# Designing a nanobody against a bacterial killer suppression protein

The target is a bacterial killer suppression protein, with this sequence: MEVLFATRKLQRRLNSMAELRKAYGDPMARKIALRLQQMSAARHLGDLRNLPGRWHELTGDLQDCLACDLAGPYRLIFRPTEESPPRSAGGGLDWSAVDSVTVTDIDDYH

The starting binder is a nanobody, numbered sequentially along its chain: QVQLQESGGGLVQAGGSLRLSCAASGRTSSINNVGWFRQAPGKEREFVATVSWLGGIPVYADFVKGRFTLSRDNAKNMVYLQMNSLKPEDTAVYYCGAGPGILFSRSAEGYDYWGQGTQVTVSS

Computed backbone of the complex, before any changes:
């Protein structure tokens, strides 16, 4: 599926193994790269649900965003690229209908 | 500064198998994705499969339908494409491409380095 980045700075940092290692160190860089590759290889969000990484929707201020696990307490934060993403009957995202995402942040869940 | 060399092409009857190899040399630390594309005469290069040096599951074009398997040997800087159940429409020059990006690219524009190609001909 299509994977975009919220800013050009984020894209340069995350879509280069050299820049990842420089910013985060080798263990974290490998995990970030793995998560980005899982997203890129998937047809849609539905393909991610059962992969390692604890892929899930967020709530509250991060409504309609998603996260997956990185190393330690860190998470990769992303959202559907479409502003009004498809919804399931339960009000959450329709994962099988989301085929483009935008990576917005790496967050320390502390 | 990366050199790619394909091998393993040839003539095979429909239903047969071939194994393509791509050897990478030079400054291989500057690449992450290595993929296979193919080009029939008068057509643009078509994505076949790609994999990362970092590991993970290869990504395949839809027409592959489990007939091809991409694998790698990082110690030898080698990528292999095992092609089974070959069809006449698989006839093309097969190219190995390499690029620096983390995200998998299904487009030739995502790859900076290319081999010279190896001919695969599948007869009926």
């Amino acid at each position: 599926m299509e994977v975009l980045f919220a800013t050009r700075k984020l894209q340069r940092r995350l879509n280069s193994m050299a820049e990842l290692r420089k910013a985060y160190g080798d263990p974290m860089a490998r995990k970030i790269a793995l998560r980005l590759q899982q997203m890129s290889a998937a047809r849609h969000l539905g393909d991610l649900r059962n992969l390692p990484g604890r892929w899930h929707e967020l709530t509250g201020d991060l409504q309609d965003c998603l996260a997956c696990d990185l190393a330690g307490p860190y998470r990769l934060i992303f959202r559907p690229t479409e502003e009004s993403p498809p919804r399931s009957a339960g009000g959450g995202l329709d994962w099988s209908a989301v085929d483009s995402v935008t990576v917005t942040d790496i967050d320390d869940y502390h | 500064q990366v050199q790619l060399q394909e091998s393993g092409g040839g003539l095979v009857q429909a239903g047969g198998s071939l194994r393509l190899s791509c050897a990478a040399s030079g400054r291989t630390s500057s690449i992450n994705n290595v993929g296979w594309f193919r080009q029939a005469p008068g057509k643009e290069r078509e994505f076949v499969a790609t994999v990362s040096w970092l590991g993970g599951i290869p990504v395949y074009a839809d027409f592959v339908k489990g007939r091809f398997t991409l694998s790698r040997d990082n110690a030898k800087n080698m990528v292999y494409l095992q092609m089974n159940s070959l069809k006449p429409e698989d006839t093309a020059v097969y190219y190995c491409g390499a690029g620096p990006g983390i995200l998998f690219s299904r487009s030739a524009e995502g790859y900076d380095y290319w081999g010279q190609g190896t001919q695969v001909t599948v007869s009926s």

All structures and outcomes here come from computation, and none from measurement.

## L to H at position 103 and F to L at position 104

These two substitutions in the binder's CDR3 are predicted to weaken binding greatly. In the starting design, L103 rests against target V3, F5, N15, L36 and S40, while F104 covers target Q37, S40 and A41. Their backbones hydrogen-bond to N15 and S40, respectively. The variant cannot be placed reliably on the target, perhaps because polar histidine suits leucine's largely hydrophobic site poorly.

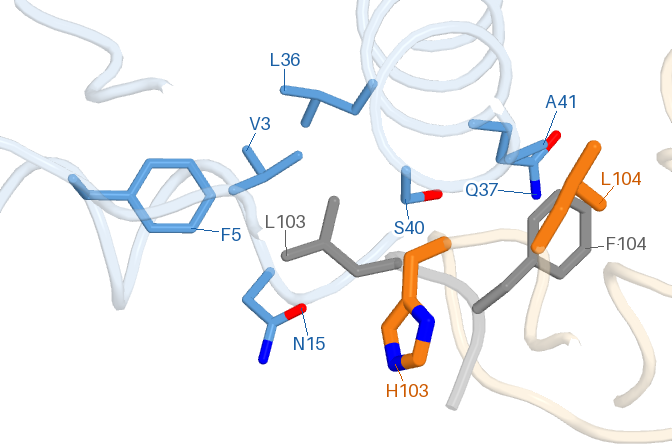
Substitutions L to H at 103 and F to L at 104 near target F5, L36 and Q37, with old side chains gray, new ones orange and target residues blue. Each close-up shows one of several predicted models, with close polar atoms joined by dashes; the text goes by what most predictions agree on, which may be fewer bonds.

## L to F at position 103 and F to T at position 104

Predicted affinity falls steeply, again with no dependable binding geometry. Phenylalanine is hydrophobic but bulkier than leucine, and threonine offers much less surface than the ring it replaces. Either could be responsible.

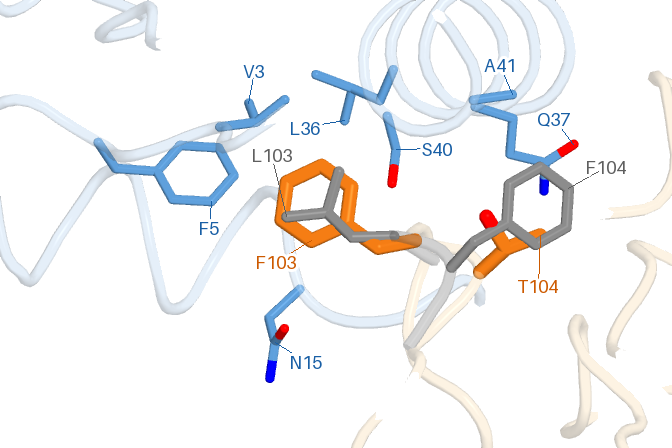
L to F at 103 and F to T at 104, near target F5, L36 and Q37.

## S to N at position 52 and L to P at position 103

This pair is computed to be highly unfavorable, and its placement is uncertain. The original S52, in CDR2, hydrogen-bonds to target Q37, and asparagine needs more room. Proline restricts the backbone and lacks an amide hydrogen, which could disturb the CDR3 contact with target N15.

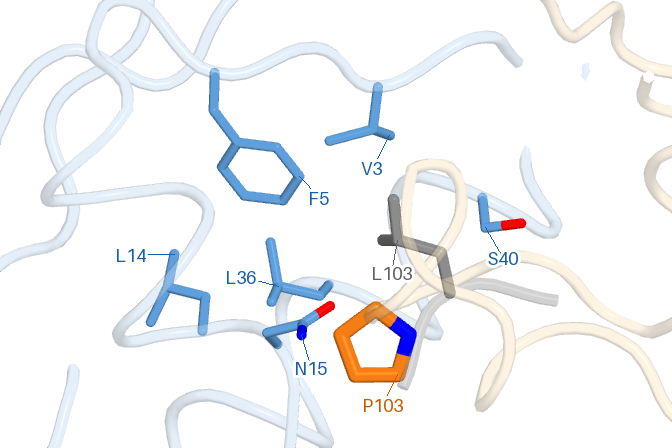
L to P at 103, near target V3, F5, N15 and L36.

## R to K at position 106

This CDR3 substitution is predicted to impair binding. R106 only grazes target S40 and A41, but lysine makes no lasting contact, and binder L103 loses its packing against S40. Both side chains are positive, so arginine's reach or its broader hydrogen-bonding group may be what matters.

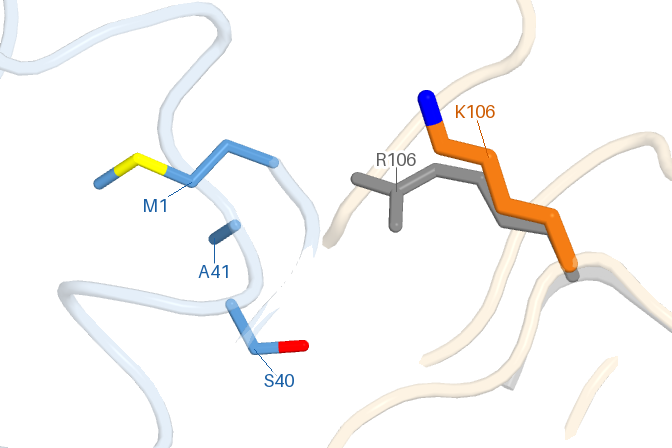
R to K at 106, near target M1, S40 and A41.

## G to T at position 55

Predicted affinity rises sharply with this CDR2 substitution. Glycine hardly reaches target Q37, whereas threonine hydrogen-bonds to it and packs against target L34. With both a hydroxyl and a methyl group, threonine seems well matched to these polar and hydrophobic neighbors on the target helix. Binder I57 also settles against target Q37 and Q38, although L103 loses its packing on target S40. This variant becomes the best design so far, and T55 is carried forward.

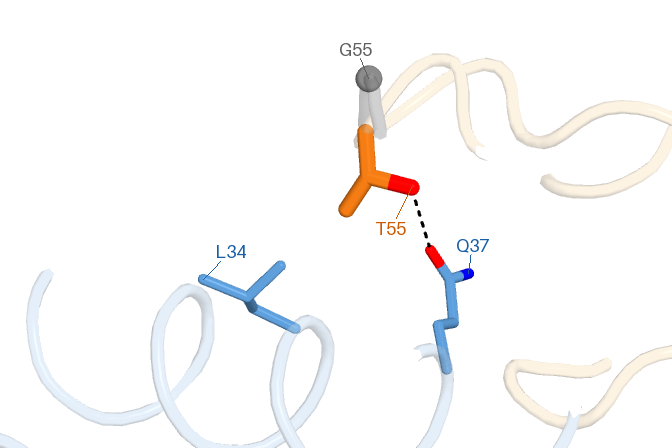
G to T at 55, beside target L34 and Q37.

## S to G at position 52

Predicted binding is essentially unchanged. Glycine gives up the hydrogen bond to target Q37 and scarcely meets that residue, so the bond appears dispensable here. The best design so far keeps S52.

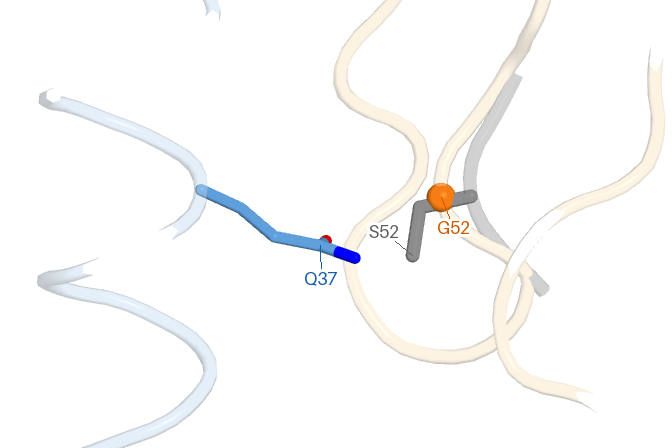
S to G at 52, beside target Q37.

## S to L at position 52

Leucine here is predicted to weaken binding severely. It trades serine's hydrogen bond for packing against target Q37 and A41, but binder I57 loses target Q37 and Q38, and binder F104 loses Q37. Since glycine is tolerated, crowding is a likelier cause than the missing hydroxyl.

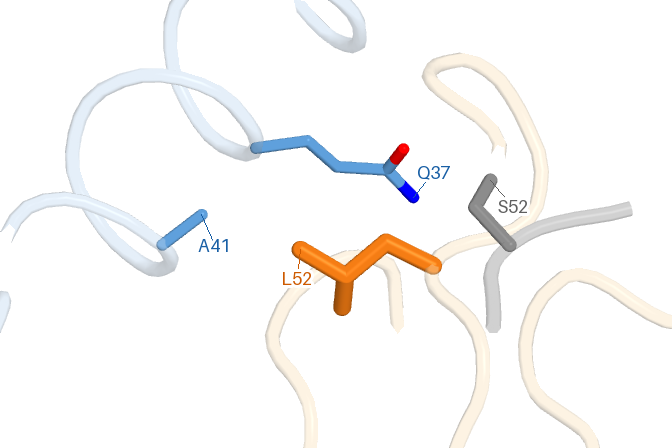
S to L at 52, beside target Q37 and A41.

## N to L at position 32 and T to V at position 55

Predicted binding is greatly reduced. Position 32, in CDR1, stays at the fringe near target M17. Valine resembles threonine in shape and still packs against target L34, but has no hydroxyl to bond with target Q37. In CDR3, I102 loses target M17, and L103 loses both its packing and its backbone bond with target N15. The missing hydroxyl is a plausible cause, though its effect cannot be separated from that of L32.

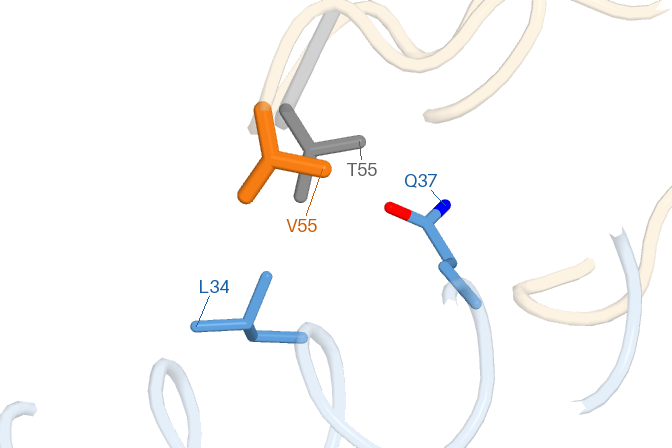
T to V at 55, beside target L34 and Q37.

## F to Y at position 104

Adding a hydroxyl to this ring is computed to be strongly unfavorable. Tyrosine keeps the packing against target Q37, S40 and A41 and the backbone bond to S40, while binder I57 slips off Q37. These contacts hardly explain so large an effect, though the site may lack room or a partner for the hydroxyl.

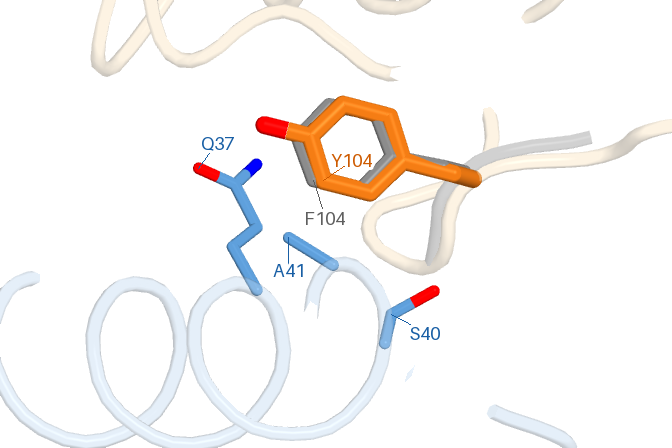
F to Y at 104, near target Q37, S40 and A41.

## I to Q at position 57 and G to T at position 101

Together, these substitutions lower predicted affinity. Glutamine does not maintain isoleucine's packing against target Q37 and Q38. Binder V59 also loses target A41, and F104 loses its backbone bond to target S40. New packing appears between T101, in CDR3, and target N15, between binder N32 and target M17, and between binder L54 and target R30 and A33. The gains apparently fail to offset the losses.

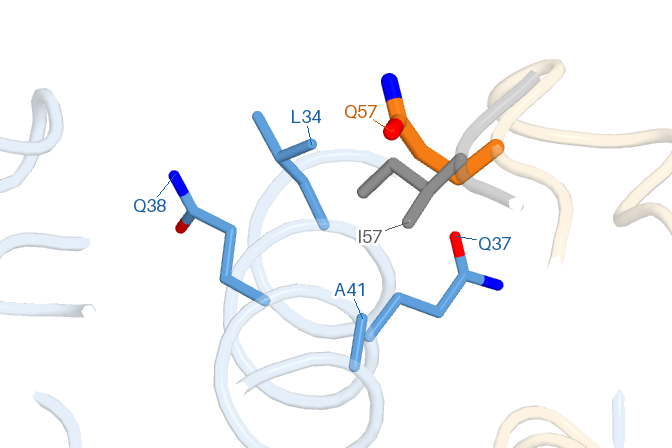
I to Q at 57, near target L34, Q37, Q38 and A41.

## T to E at position 55 and G to S at position 101

This variant is predicted to impair binding. S101, like glycine, only brushes target N15. Glutamate still packs against target L34 but forms no hydrogen bond to target Q37, suggesting that a longer, charged side chain cannot stand in for threonine's short hydroxyl-bearing one.

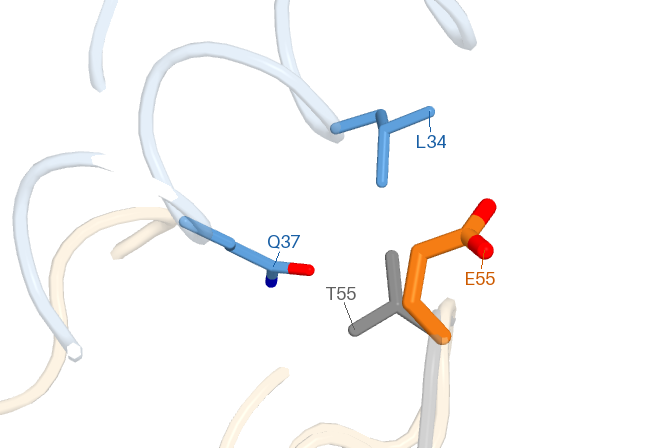
T to E at 55, beside target L34 and Q37.

## S to T at position 52

One extra methyl group makes predicted affinity fall steeply. Threonine keeps the hydrogen bond to target Q37 and adds packing there. Binder L54 and T55 gain packing on target A33 and Q37, respectively, but I57 loses target Q38. Even a small branch may be enough to shift CDR2 unfavorably.

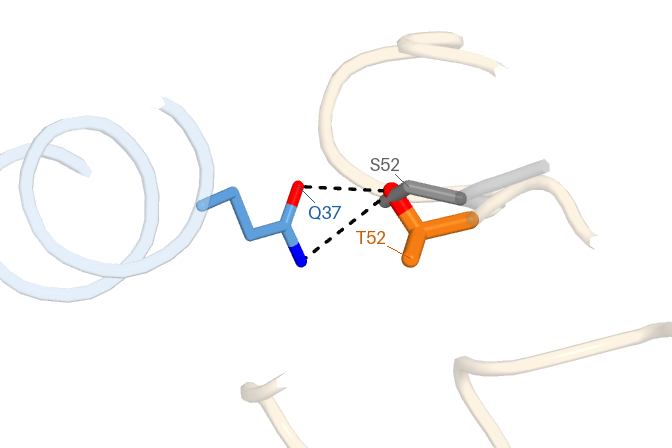
S to T at 52, beside target Q37.

## S to P at position 52

Proline is predicted to weaken binding greatly. It packs against target Q37 in place of the hydrogen bond, and binder L54 and T55 make the same gains as with threonine. However, I57 loses target Q37 and Q38, and F104 loses Q37. Leucine, threonine and proline all disturb I57, which supports the idea that position 52 must stay small.

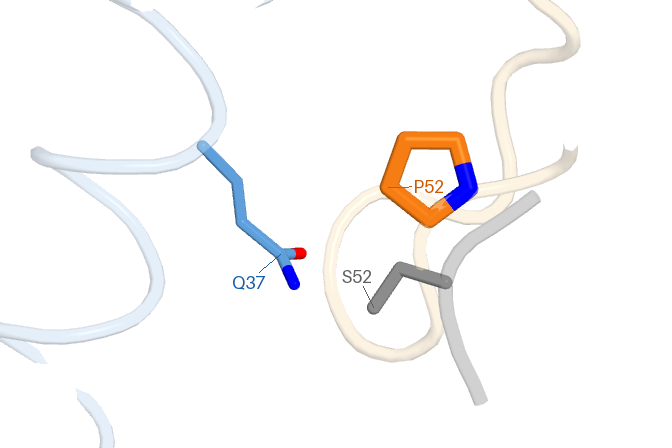
S to P at 52, beside target Q37.

## P to R at position 100 and L to E at position 103

This CDR3 pair is computed to be very unfavorable. Either residue at position 100 just skims target N15. Glutamate at 103 gives up leucine's packing against target V3, F5, N15 and L36, along with the backbone bond to N15. A charge is probably costly in this hydrophobic site, and a new hydrogen bond from binder N33 to target Q37 does not make up the loss.

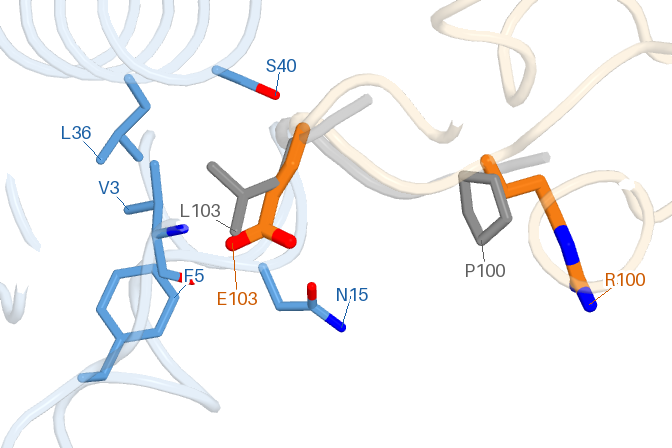
L to E at 103 and P to R at 100, with target V3, F5, N15 and L36.

## I to K at position 57 and P to A at position 100

Predicted binding is much reduced. Alanine, like proline, has little contact with target N15, but may loosen CDR3. Lysine abandons isoleucine's packing on target Q37 and Q38, as glutamine did, hinting that position 57 prefers a hydrophobic side chain. Binder T55 also loses target L34, although L103 regains target S40.

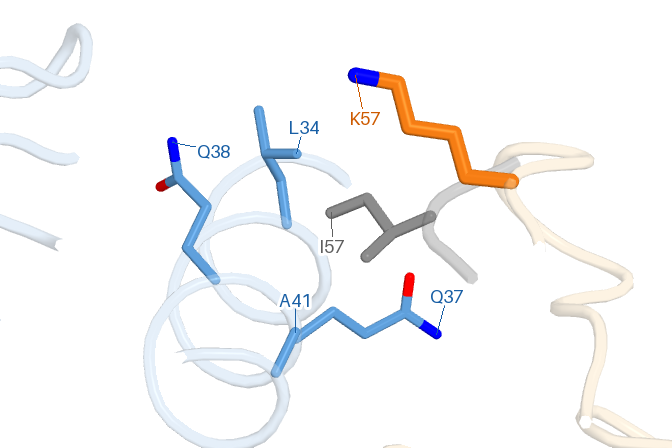
I to K at 57, near target L34, Q37, Q38 and A41.

## W to T at position 53 and F to I at position 104

These substitutions are predicted to strengthen binding. Neither residue at position 53, in CDR2, makes sustained contact with the target. Isoleucine at 104 keeps the packing on target Q37 and the backbone bond to target S40, but no longer packs against S40 or A41. Binder L103 gains packing on S40 while losing it on target N15, and R106 gains a hydrogen bond to the backbone of A41.

The smaller residue at 104 may let its neighbors approach the helix end, but T53 could also contribute by reshaping CDR2. Both substitutions join T55 in the best design so far.

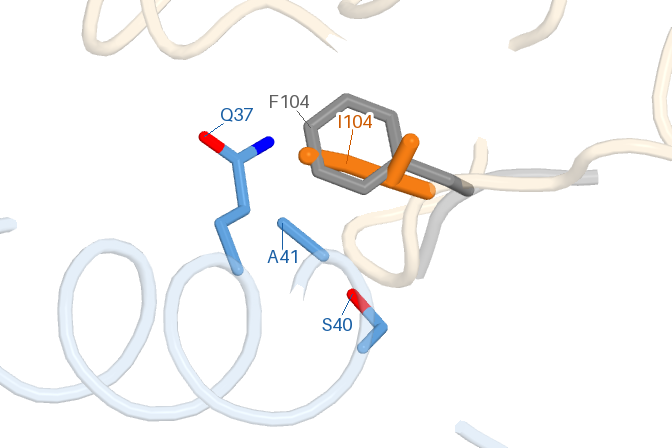
F to I at 104, near target Q37, S40 and A41.

## L to W at position 103 and R to T at position 106

Predicted affinity drops sharply, and no reliable complex emerges. Tryptophan may be too large for leucine's place among target V3, F5, L36 and S40. Threonine is probably too short to reproduce arginine's hydrogen bonds to the backbone of target S40 and A41.

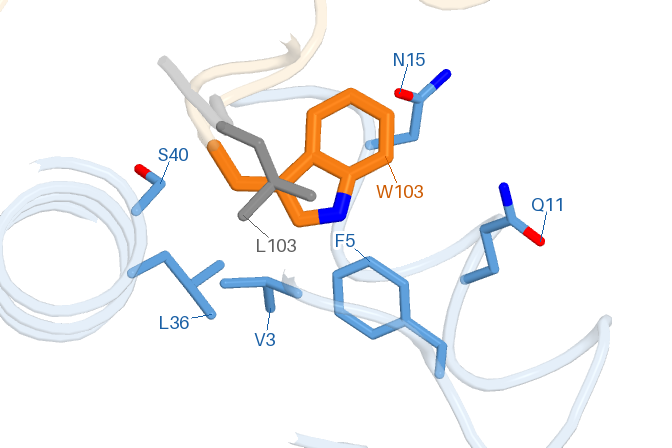
L to W at 103, near target V3, F5, L36 and S40.

## L to V at position 54 and L to E at position 103

This pair is predicted to impair binding severely. In CDR2, valine turns leucine's glancing contact with target M17 into packing, while binder I102 and I104 gain packing on target Q37 and S40, respectively. Glutamate keeps the backbone bond to target N15 but loses all of leucine's packing. Both variants with E103 lose this hydrophobic contact, making it the likelier cause.

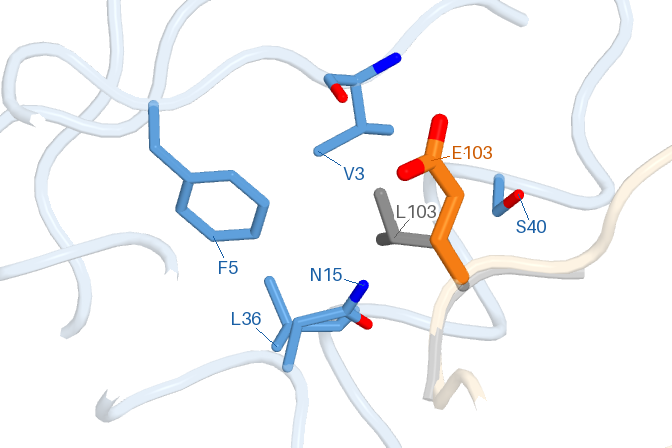
L to E at 103, near target V3, F5, N15 and L36.

## L to D at position 54 and T to R at position 55

Placing these two charges in CDR2 is computed to be strongly unfavorable. Leucine lightly touches target M17, A33 and Q37, and aspartate retains only the faint Q37 contact. Arginine loses both threonine's packing on target L34 and its bond to Q37, and binder I57 loses Q37 too. These losses seem to outweigh new packing by binder L103 on target N15 and I104 on target S40.

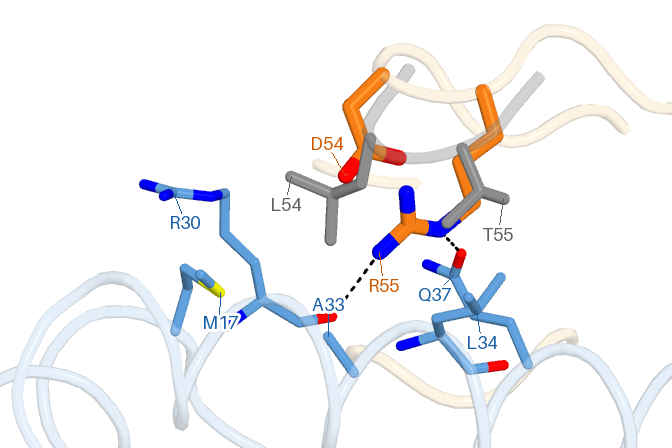
T to R at 55 and L to D at 54, near target M17, A33, L34 and Q37.

## The final design

The best design overall carries W to T at position 53, G to T at position 55 and F to I at position 104. Its interface is modelled with confidence, and its predicted binding is greatly improved over the start.

The final sequence is: QVQLQESGGGLVQAGGSLRLSCAASGRTSSINNVGWFRQAPGKEREFVATVSTLTGIPVYADFVKGRFTLSRDNAKNMVYLQMNSLKPEDTAVYYCGAGPGILISRSAEGYDYWGQGTQVTVSS

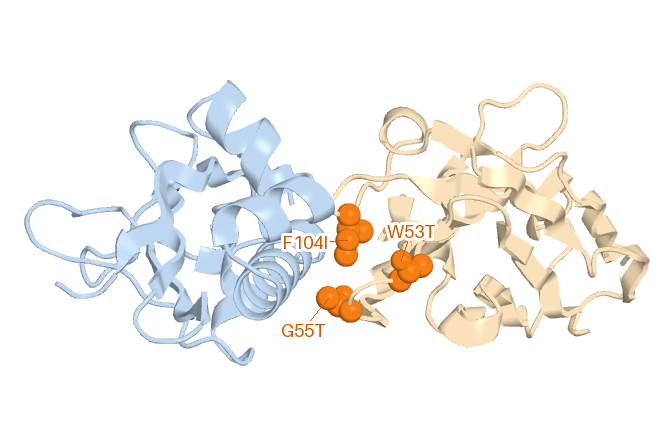
The whole final complex, with the target pale blue, the binder pale orange and the side chains that differ from the start as orange spheres.

## What the target wants from a binder

The predictions favor a hydrophobic stretch of CDR3 held by backbone hydrogen bonds to target N15, Q37 and S40. Binder I102, which is never varied, packs against target N15, S16, M17, L20, A33 and L36. L103 covers target V3, F5, L36 and S40, and every variant replacing it is computed to be highly unfavorable, though each includes a second substitution. Position 104 suits a nonpolar side chain, either phenylalanine or isoleucine alongside T53. Arginine is preferred at 106, where it reaches the backbone of target S40 and A41.

In CDR2, the predictions favor a close fit around target Q37. The clearest gain comes from threonine at 55, which bonds to Q37 and packs against target L34. Hydrophobic I57 covers target Q37 and Q38, V59 rests on target A41, and position 52 works best as serine or glycine.

The predictions argue against anything larger than serine at 52, tyrosine at 104 and lysine at 106. Less directly, they discourage charged residues at 55, long polar ones at 57, and charge, aromatic bulk or proline at 103.